Interviewer: The target is an HMA domain-containing protein from Bacteroidota: MKLASFIAVLFFGLFTTSSTFAQTTAPSAIKYETIKVWGNCGMCKETIEGAAKKAGASTADWNEESKELKVSYPVKKTSSEKIQKKIAKSGYDTKDFIASDKAYNALHGCCKYDRKDAAVN

The starting binder is a nanobody: QVQLVESGGGLVQAGDSLRLSCAASGRTSSTYSMGWFRQALGKEREFVAVIDWLDGDTYYTDSVKGRFTISRDNAKNTVYLQMNSLKPEDTAVYYCARTRRWVDEPPTDEAQYHYWGQGTQVTVSS

In silico complex, binder last:
């Protein structure tokens, strides 16, 4: 009688804490994508990756030689478009977006990539 | 690989209207912007208007605001420039051009554009 009531309370408490798992949202599907991003140097790498993460990327790794940004992101949180827009606002041309002249010209000298190369799209 | 062909130019009188067309062919995607530039005799080529192909956002140089309208037809892969209330100072060769999509500031510098049409002459007599 007393032992069964104690066990029933624990089960009910566990079920109520399990019910609070309802605040656990289903994880967003993760997309992996490689995006061309023009830049020249290690300073560009920090800025490009930082912008991608601020736009909602979970991981971001930009390769200076290939000009390829490898990102992962939850599709419910962000998108390739949002990531690329944030990078382009920092002055770096991307596969789908051109940075403004103002943002490009504000880059440090070592970061001013050749925009003729960026024209290949 | 991408070819742009303008049409619709001609000789008109001040106050008249014309509509220019720019048909795009070749490998195209929906992730670009299309613009119009113009070059009057003895002058540098100048920006007129641009449209984002995907979302339809537009931007115009000040001298054409309220008179010119850029638009697109996705099914025909064609961009238009409707030119109303034409003035003699609108006389120029009009060029269609293509670039990527923009953020914050529209691409008004011709160096930002990678594909160009051949041009079509618009002459506005007084």
């Amino acid at each position: 009688m007393k032992l069964a009531s104690f066990i029933a309370v624990l089960f009910f408490g566990l079920f109520t804490t399990s019910s609070t798992f309802a605040q656990t949202t289903a994880p967003s599907a993760i997309k992996y994508e490689t995006i061309k991003v023009w830049g020249n140097c290690g300073m560009c790498k920090e800025t490009i990756e930082g912008a991608a993460k601020k736009a909602g990327a979970s991981t971001a790794d930009w390769n200076e030689e290939s000009k390829e940004l490898k990102v992962s992101y939850p599709v419910k949180k962000t998108s390739s478009e949002k990531i690329q827009k944030k990078i382009a606002k920092s002055g770096y041309d991307t596969k789908d977006f051109i940075a403004s002249d103002k943002a490009y010209n504000a880059l440090h000298g070592c970061c001013k990539y050749d925009r003729k190369d960026a024209a290949v799209n | 690989q991408v070819q742009l062909v303008e049409s619709g130019g001609g000789l008109v009188q001040a106050g008249d209207s014309l509509r220019l067309s720019c048909a795009a062919s070749g490998r195209t995607s929906s992730t670009y912007s299309m613009g119009w530039f113009r070059q009057a005799l003895g002058k540098e080529r100048e920006f007129v208007a641009v449209i984002d192909w995907l979302d339809g956002d537009t931007y115009y140089t000040d001298s054409v605001k309220g008179r010119f309208t850029i638009s697109r037809d996705n099914a025909k892969n064609t961009v238009y420039l409707q030119m109303n209330s034409l003035k003699p100072e609108d006389t120029a060769v009009y060029y269609c051009a293509r670039t990527r999509r923009w953020v914050d500031e529209p691409p008004t510098d011709e160096a930002q554009y990678h594909y160009w049409g051949q041009g079509t002459q618009v002459t506005v007599s007084s």

Where do they meet?

Designer: The binder's CDR3 lies against the target's helical residues E81, K85 and K89, the stretch from D93 to K102, and the tail around A119. Numbering is sequential along each chain, without an antibody scheme. Structures and effects alike are computed, and nothing is measured in a lab. Each trial is compared with the parent, the best design up to that point.

Interviewer: What does D109N do in CDR3?

Designer: Predicted affinity increases. The binder's D109 sits close to the target's D101, pairing two negative charges. Asparagine is similar in size but neutral, and it packs against D101 and hydrogen-bonds to it. Trading repulsion for a bond probably explains the gain. D109N is carried forward.

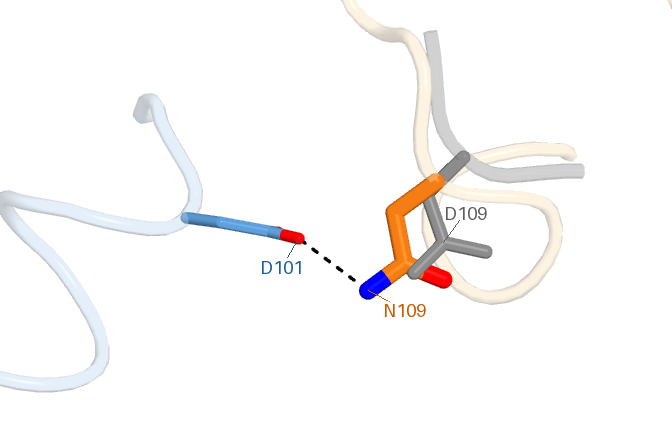
D109N beside target D101, with the old side chain gray, the new one orange and target residues blue. The close-ups each come from a single predicted structure, whose polar contacts are dashed; the discussion ignores those that don't recur across predictions.

Interviewer: And Y115I, further along the loop?

Designer: Predicted affinity is about unchanged. The binder's tyrosine hydrogen-bonds to the backbone of target A119, while isoleucine makes no lasting contact. That bond seems dispensable, but the parent keeps Y115.

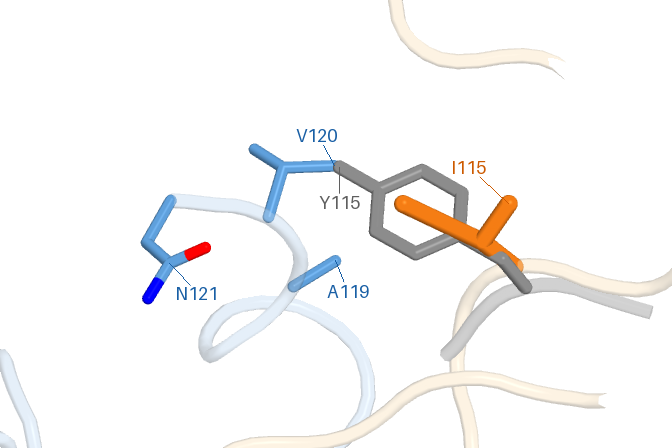
Y115I with target A119, V120 and N121.

Interviewer: What about R100G+V103A, both in CDR3?

Designer: Predicted affinity decreases sharply, and the binder has no reliable placement. In the parent, R100 lies against target W38, D96, F97 and A118 and hydrogen-bonds to the backbone of T94, K95 and A118. Binder V103 rests on target K85, K89 and F97. Both substitutions strip away side chain, so I can't divide the blame.

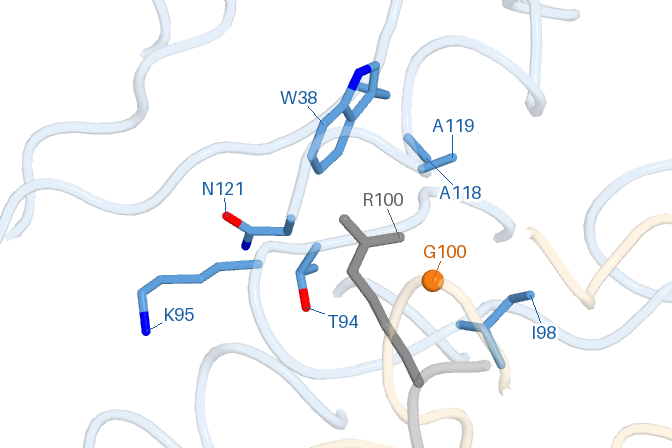
R100G laid onto the parent's pose, with target W38, T94, K95, I98, A118, A119 and N121.

Interviewer: How does R101E fare next door?

Designer: There is a large decrease in predicted affinity, with no trustworthy pose. The binder's R101 forms a salt bridge with target E81, packs on F97, and pairs its backbone with those of D96 and I98. Glutamate could still offer those backbone bonds, but would bring negative charge toward E81, a likely source of trouble.

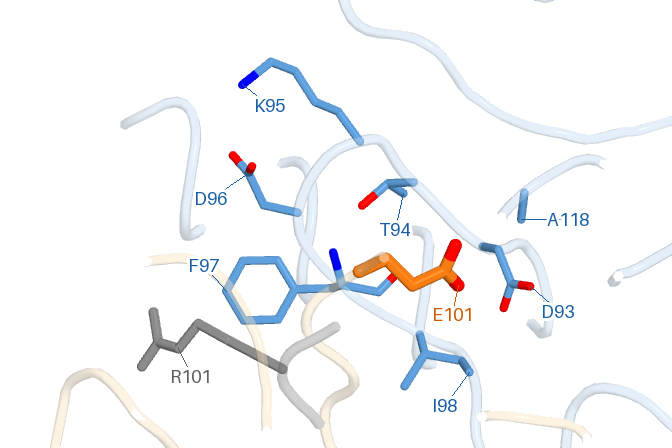
R101E laid onto the parent's pose, with target D93 through I98 and A118.

Interviewer: And R101V+D104L?

Designer: Predicted affinity again decreases steeply, leaving the binding mode uncertain. These hydrophobic side chains can make neither of two CDR3 salt bridges, R101 to target E81 and D104 to target K89. Either loss could matter, and this trial doesn't separate them.

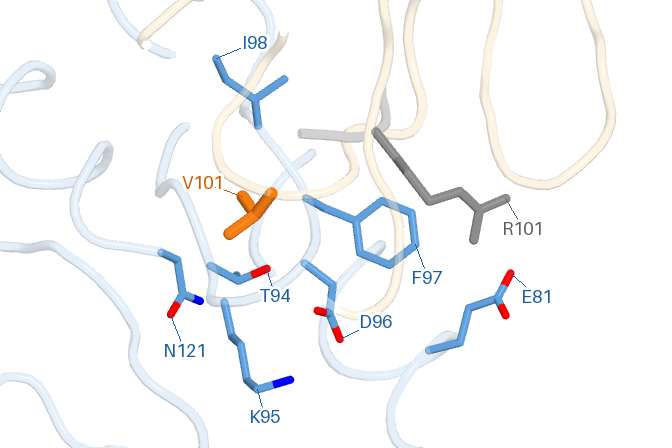
R101V laid onto the parent's pose, with target E81, T94 through I98, and N121.

Interviewer: What happens with D104E?

Designer: It brings a large decrease in predicted affinity. Glutamate still packs on target K89 and keeps the salt bridge, yet the binder's R101 loses its bridge to target E81. Perhaps the extra methylene shifts the loop. Matching the charge appears to be insufficient here.

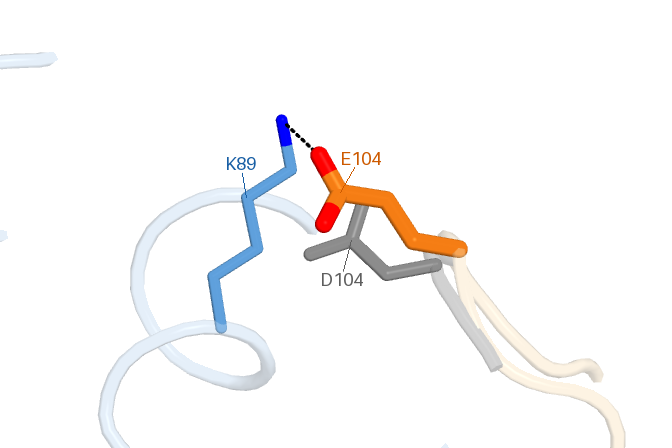
D104E with target K89.

Interviewer: What about R100D?

Designer: Predicted affinity decreases greatly, and no dependable pose emerges. Aspartate probably cannot reach the target backbone as arginine does, and its side chain cannot donate those hydrogen bonds. It also puts negative charge near target D93 and D96.

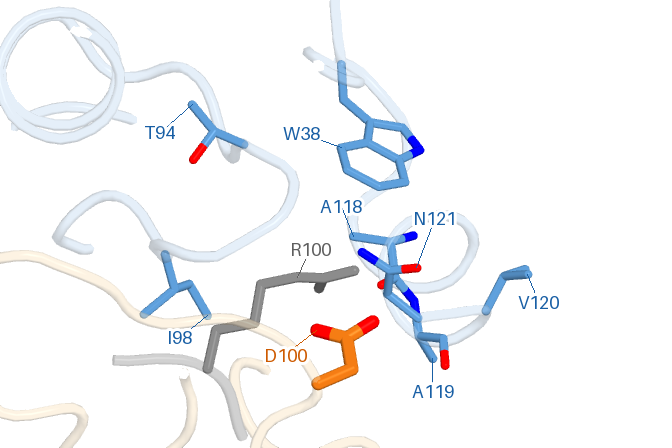
R100D laid onto the parent's pose, with target W38, T94, I98 and A118 through N121.

Interviewer: And R100T+D104Q?

Designer: The pair decreases predicted affinity heavily, with the complex left uncertain. Threonine lacks arginine's reach toward target T94 and F97, and glutamine lacks the charge to pair with target K89. Either or both could be responsible.

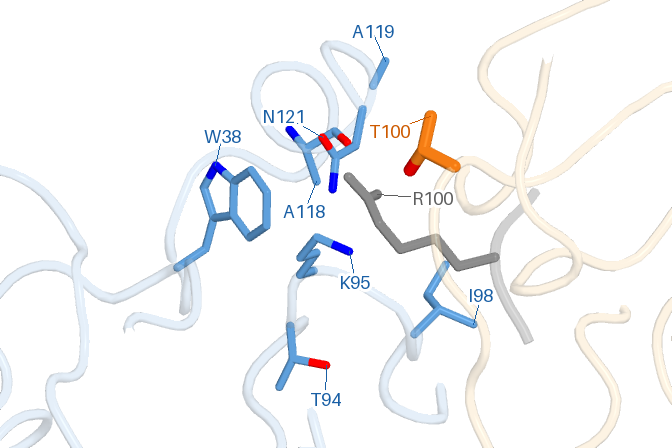
R100T laid onto the parent's pose, with target W38, T94, K95, I98, A118, A119 and N121.

Interviewer: What comes of W53L+H114N?

Designer: Predicted affinity increases. Binder position 53, in CDR2, has no persistent target contact with either residue. In CDR3, H114 packs on target A118 and A119, whereas asparagine keeps the A119 packing and adds a hydrogen bond to its backbone. Elsewhere, binder T31 loses a hydrogen bond to target D96, and binder R101 comes near the like-charged target K85. The new bond is a plausible contributor, but neither substitution is tested alone. Both join the parent.

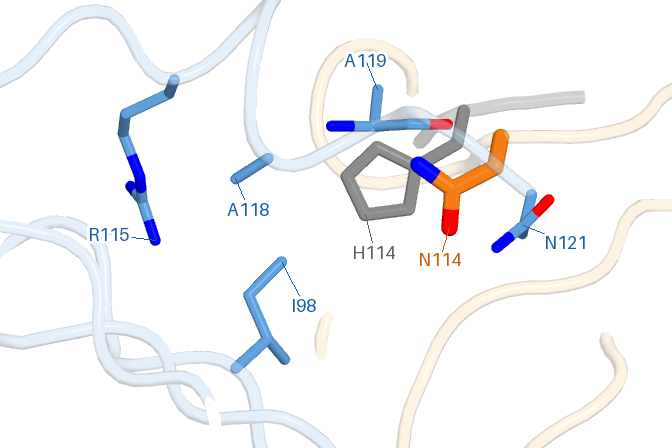
H114N with target I98, R115, A118, A119 and N121.

Interviewer: What does D104N do to that parent?

Designer: Predicted affinity decreases sharply, with no convincing pose. Asparagine keeps roughly aspartate's size but cannot form the salt bridge with target K89. Taken with D104E, this suggests the position needs both the negative charge and the short side chain.

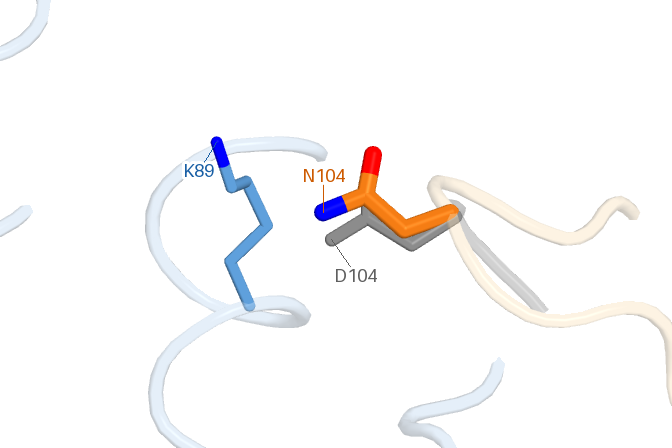
D104N with target K89.

Interviewer: How about R27Y+W102L?

Designer: A steep decrease in predicted affinity follows, and the binder's placement becomes unreliable. R27, in CDR1, only grazes target N121, and W102, in CDR3, just brushes target F97 and I98. Such light contacts don't explain the loss.

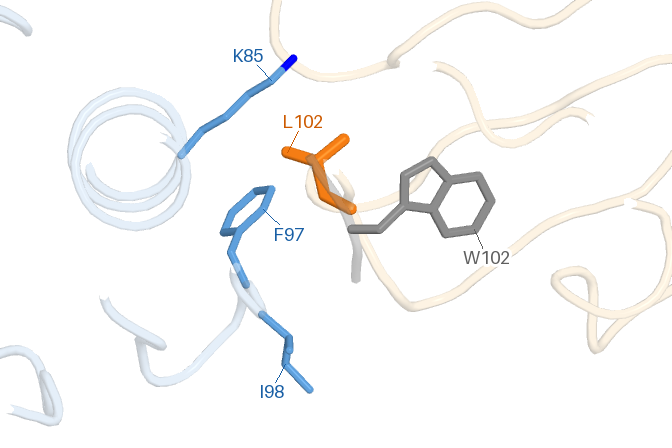
W102L with target K85, F97 and I98.

Interviewer: And W102L alone?

Designer: Predicted affinity still decreases greatly, again without a settled pose. So W102L is enough to cause such a loss, and the effect of R27Y remains unknown. Since the tryptophan hardly touches the target, its bulky ring may instead support the shape of CDR3.

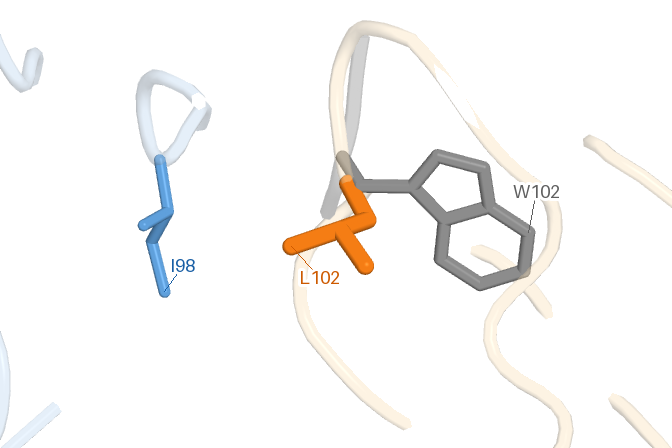
W102L with target I98.

Interviewer: Back at binder position 100, what about R100I?

Designer: The decrease in predicted affinity is large, and the pose is in doubt. In this parent, R100 packs on target D93, D96 and F97, forms a salt bridge with D93 and hydrogen-bonds to the T94 backbone. Isoleucine can offer packing but neither polar interaction, so hydrophobic bulk seems a poor replacement.

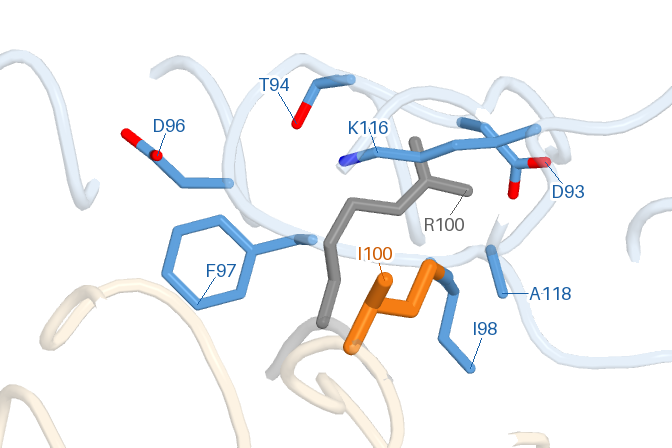
R100I with target D93, T94, D96, F97, I98, K116 and A118.

Interviewer: And R100D on this parent?

Designer: As before, predicted affinity decreases drastically and no reliable pose appears. Aspartate would face target D93 with the same charge. Every replacement tried here is shorter than arginine and lacks its positive charge, so both features may count.

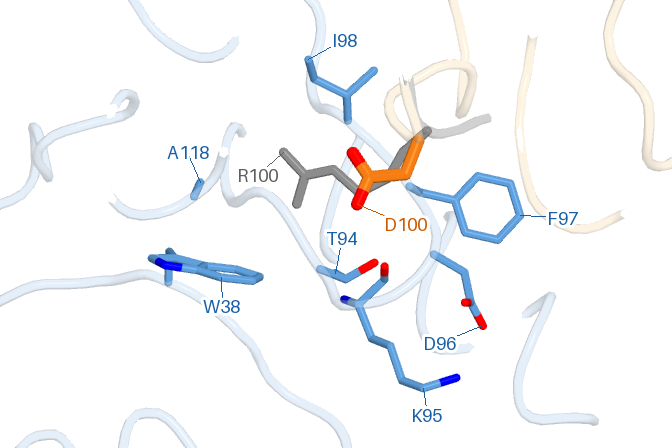
R100D laid onto the parent's pose, with target W38, T94 through I98, and A118.

Interviewer: What does Q112R do in CDR3?

Designer: Predicted affinity increases greatly. The binder's glutamine packs on target I98 and hydrogen-bonds to target D101. Arginine keeps the packing and makes a salt bridge with D101. It also lies against target R115 despite their shared charge, and binder E105 gains contact with target K102. The salt bridge and extra packing probably outweigh the repulsion. Q112R is carried forward.

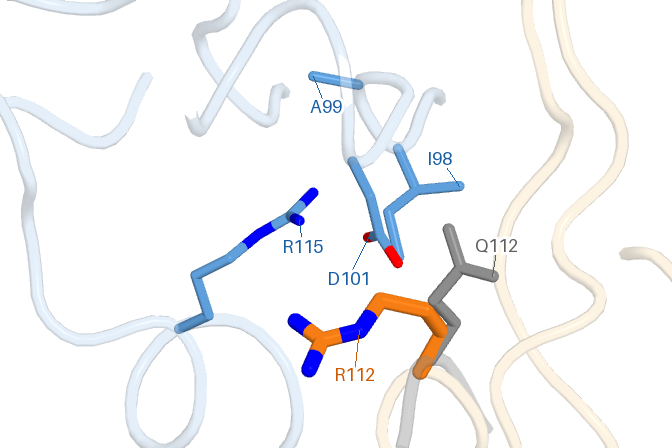
Q112R with target I98, A99, D101 and R115.

Interviewer: And L54N, in CDR2?

Designer: Predicted affinity holds about level. Leucine and asparagine both only skim target E81, so polarity seems to matter little at this edge. The parent keeps L54.

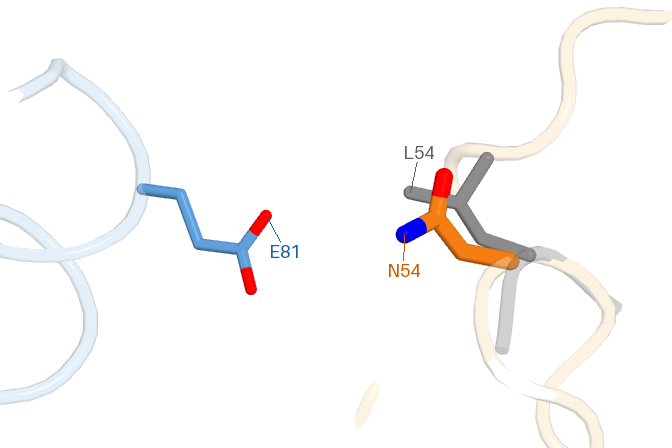
L54N with target E81.

Interviewer: Which design comes out best overall?

Designer: The one carrying W53L+D109N+Q112R+H114N, with a confidently modelled interface and a large increase in predicted affinity over the start: QVQLVESGGGLVQAGDSLRLSCAASGRTSSTYSMGWFRQALGKEREFVAVIDLLDGDTYYTDSVKGRFTISRDNAKNTVYLQMNSLKPEDTAVYYCARTRRWVDEPPTNEARYNYWGQGTQVTVSS

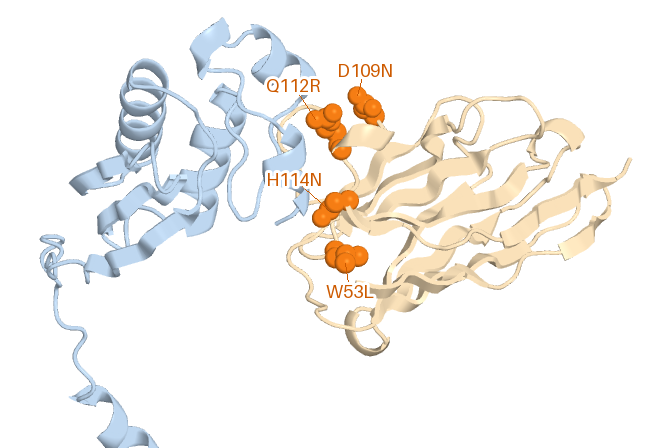
The whole final complex, target pale blue and binder pale orange, with side chains that differ from the start as orange spheres.

Interviewer: So what does this target want from a binder?

Designer: The predictions favor a CDR3 that complements the target's charges at the right reach. That means arginine at binder position 100 for target D93 and the T94 backbone, arginine at 101 for target E81, and aspartate at 104 for target K89. Tryptophan at binder position 102 is favored, possibly for loop shape. V103 supplies hydrophobic packing on target F97 and the neighboring helix, though it is never changed alone.

Around target D101, the predictions favor a neutral hydrogen-bonding partner at binder position 109 and arginine at 112. Asparagine at 114 suits the target's A119 backbone, although its gain comes together with W53L. Binder positions 54 and 115 tolerate the substitutions tried. The predictions argue against placing acids opposite the target's acids, replacing the arginines at binder positions 100 and 101 with shorter residues, shrinking W102, and lengthening or neutralizing D104.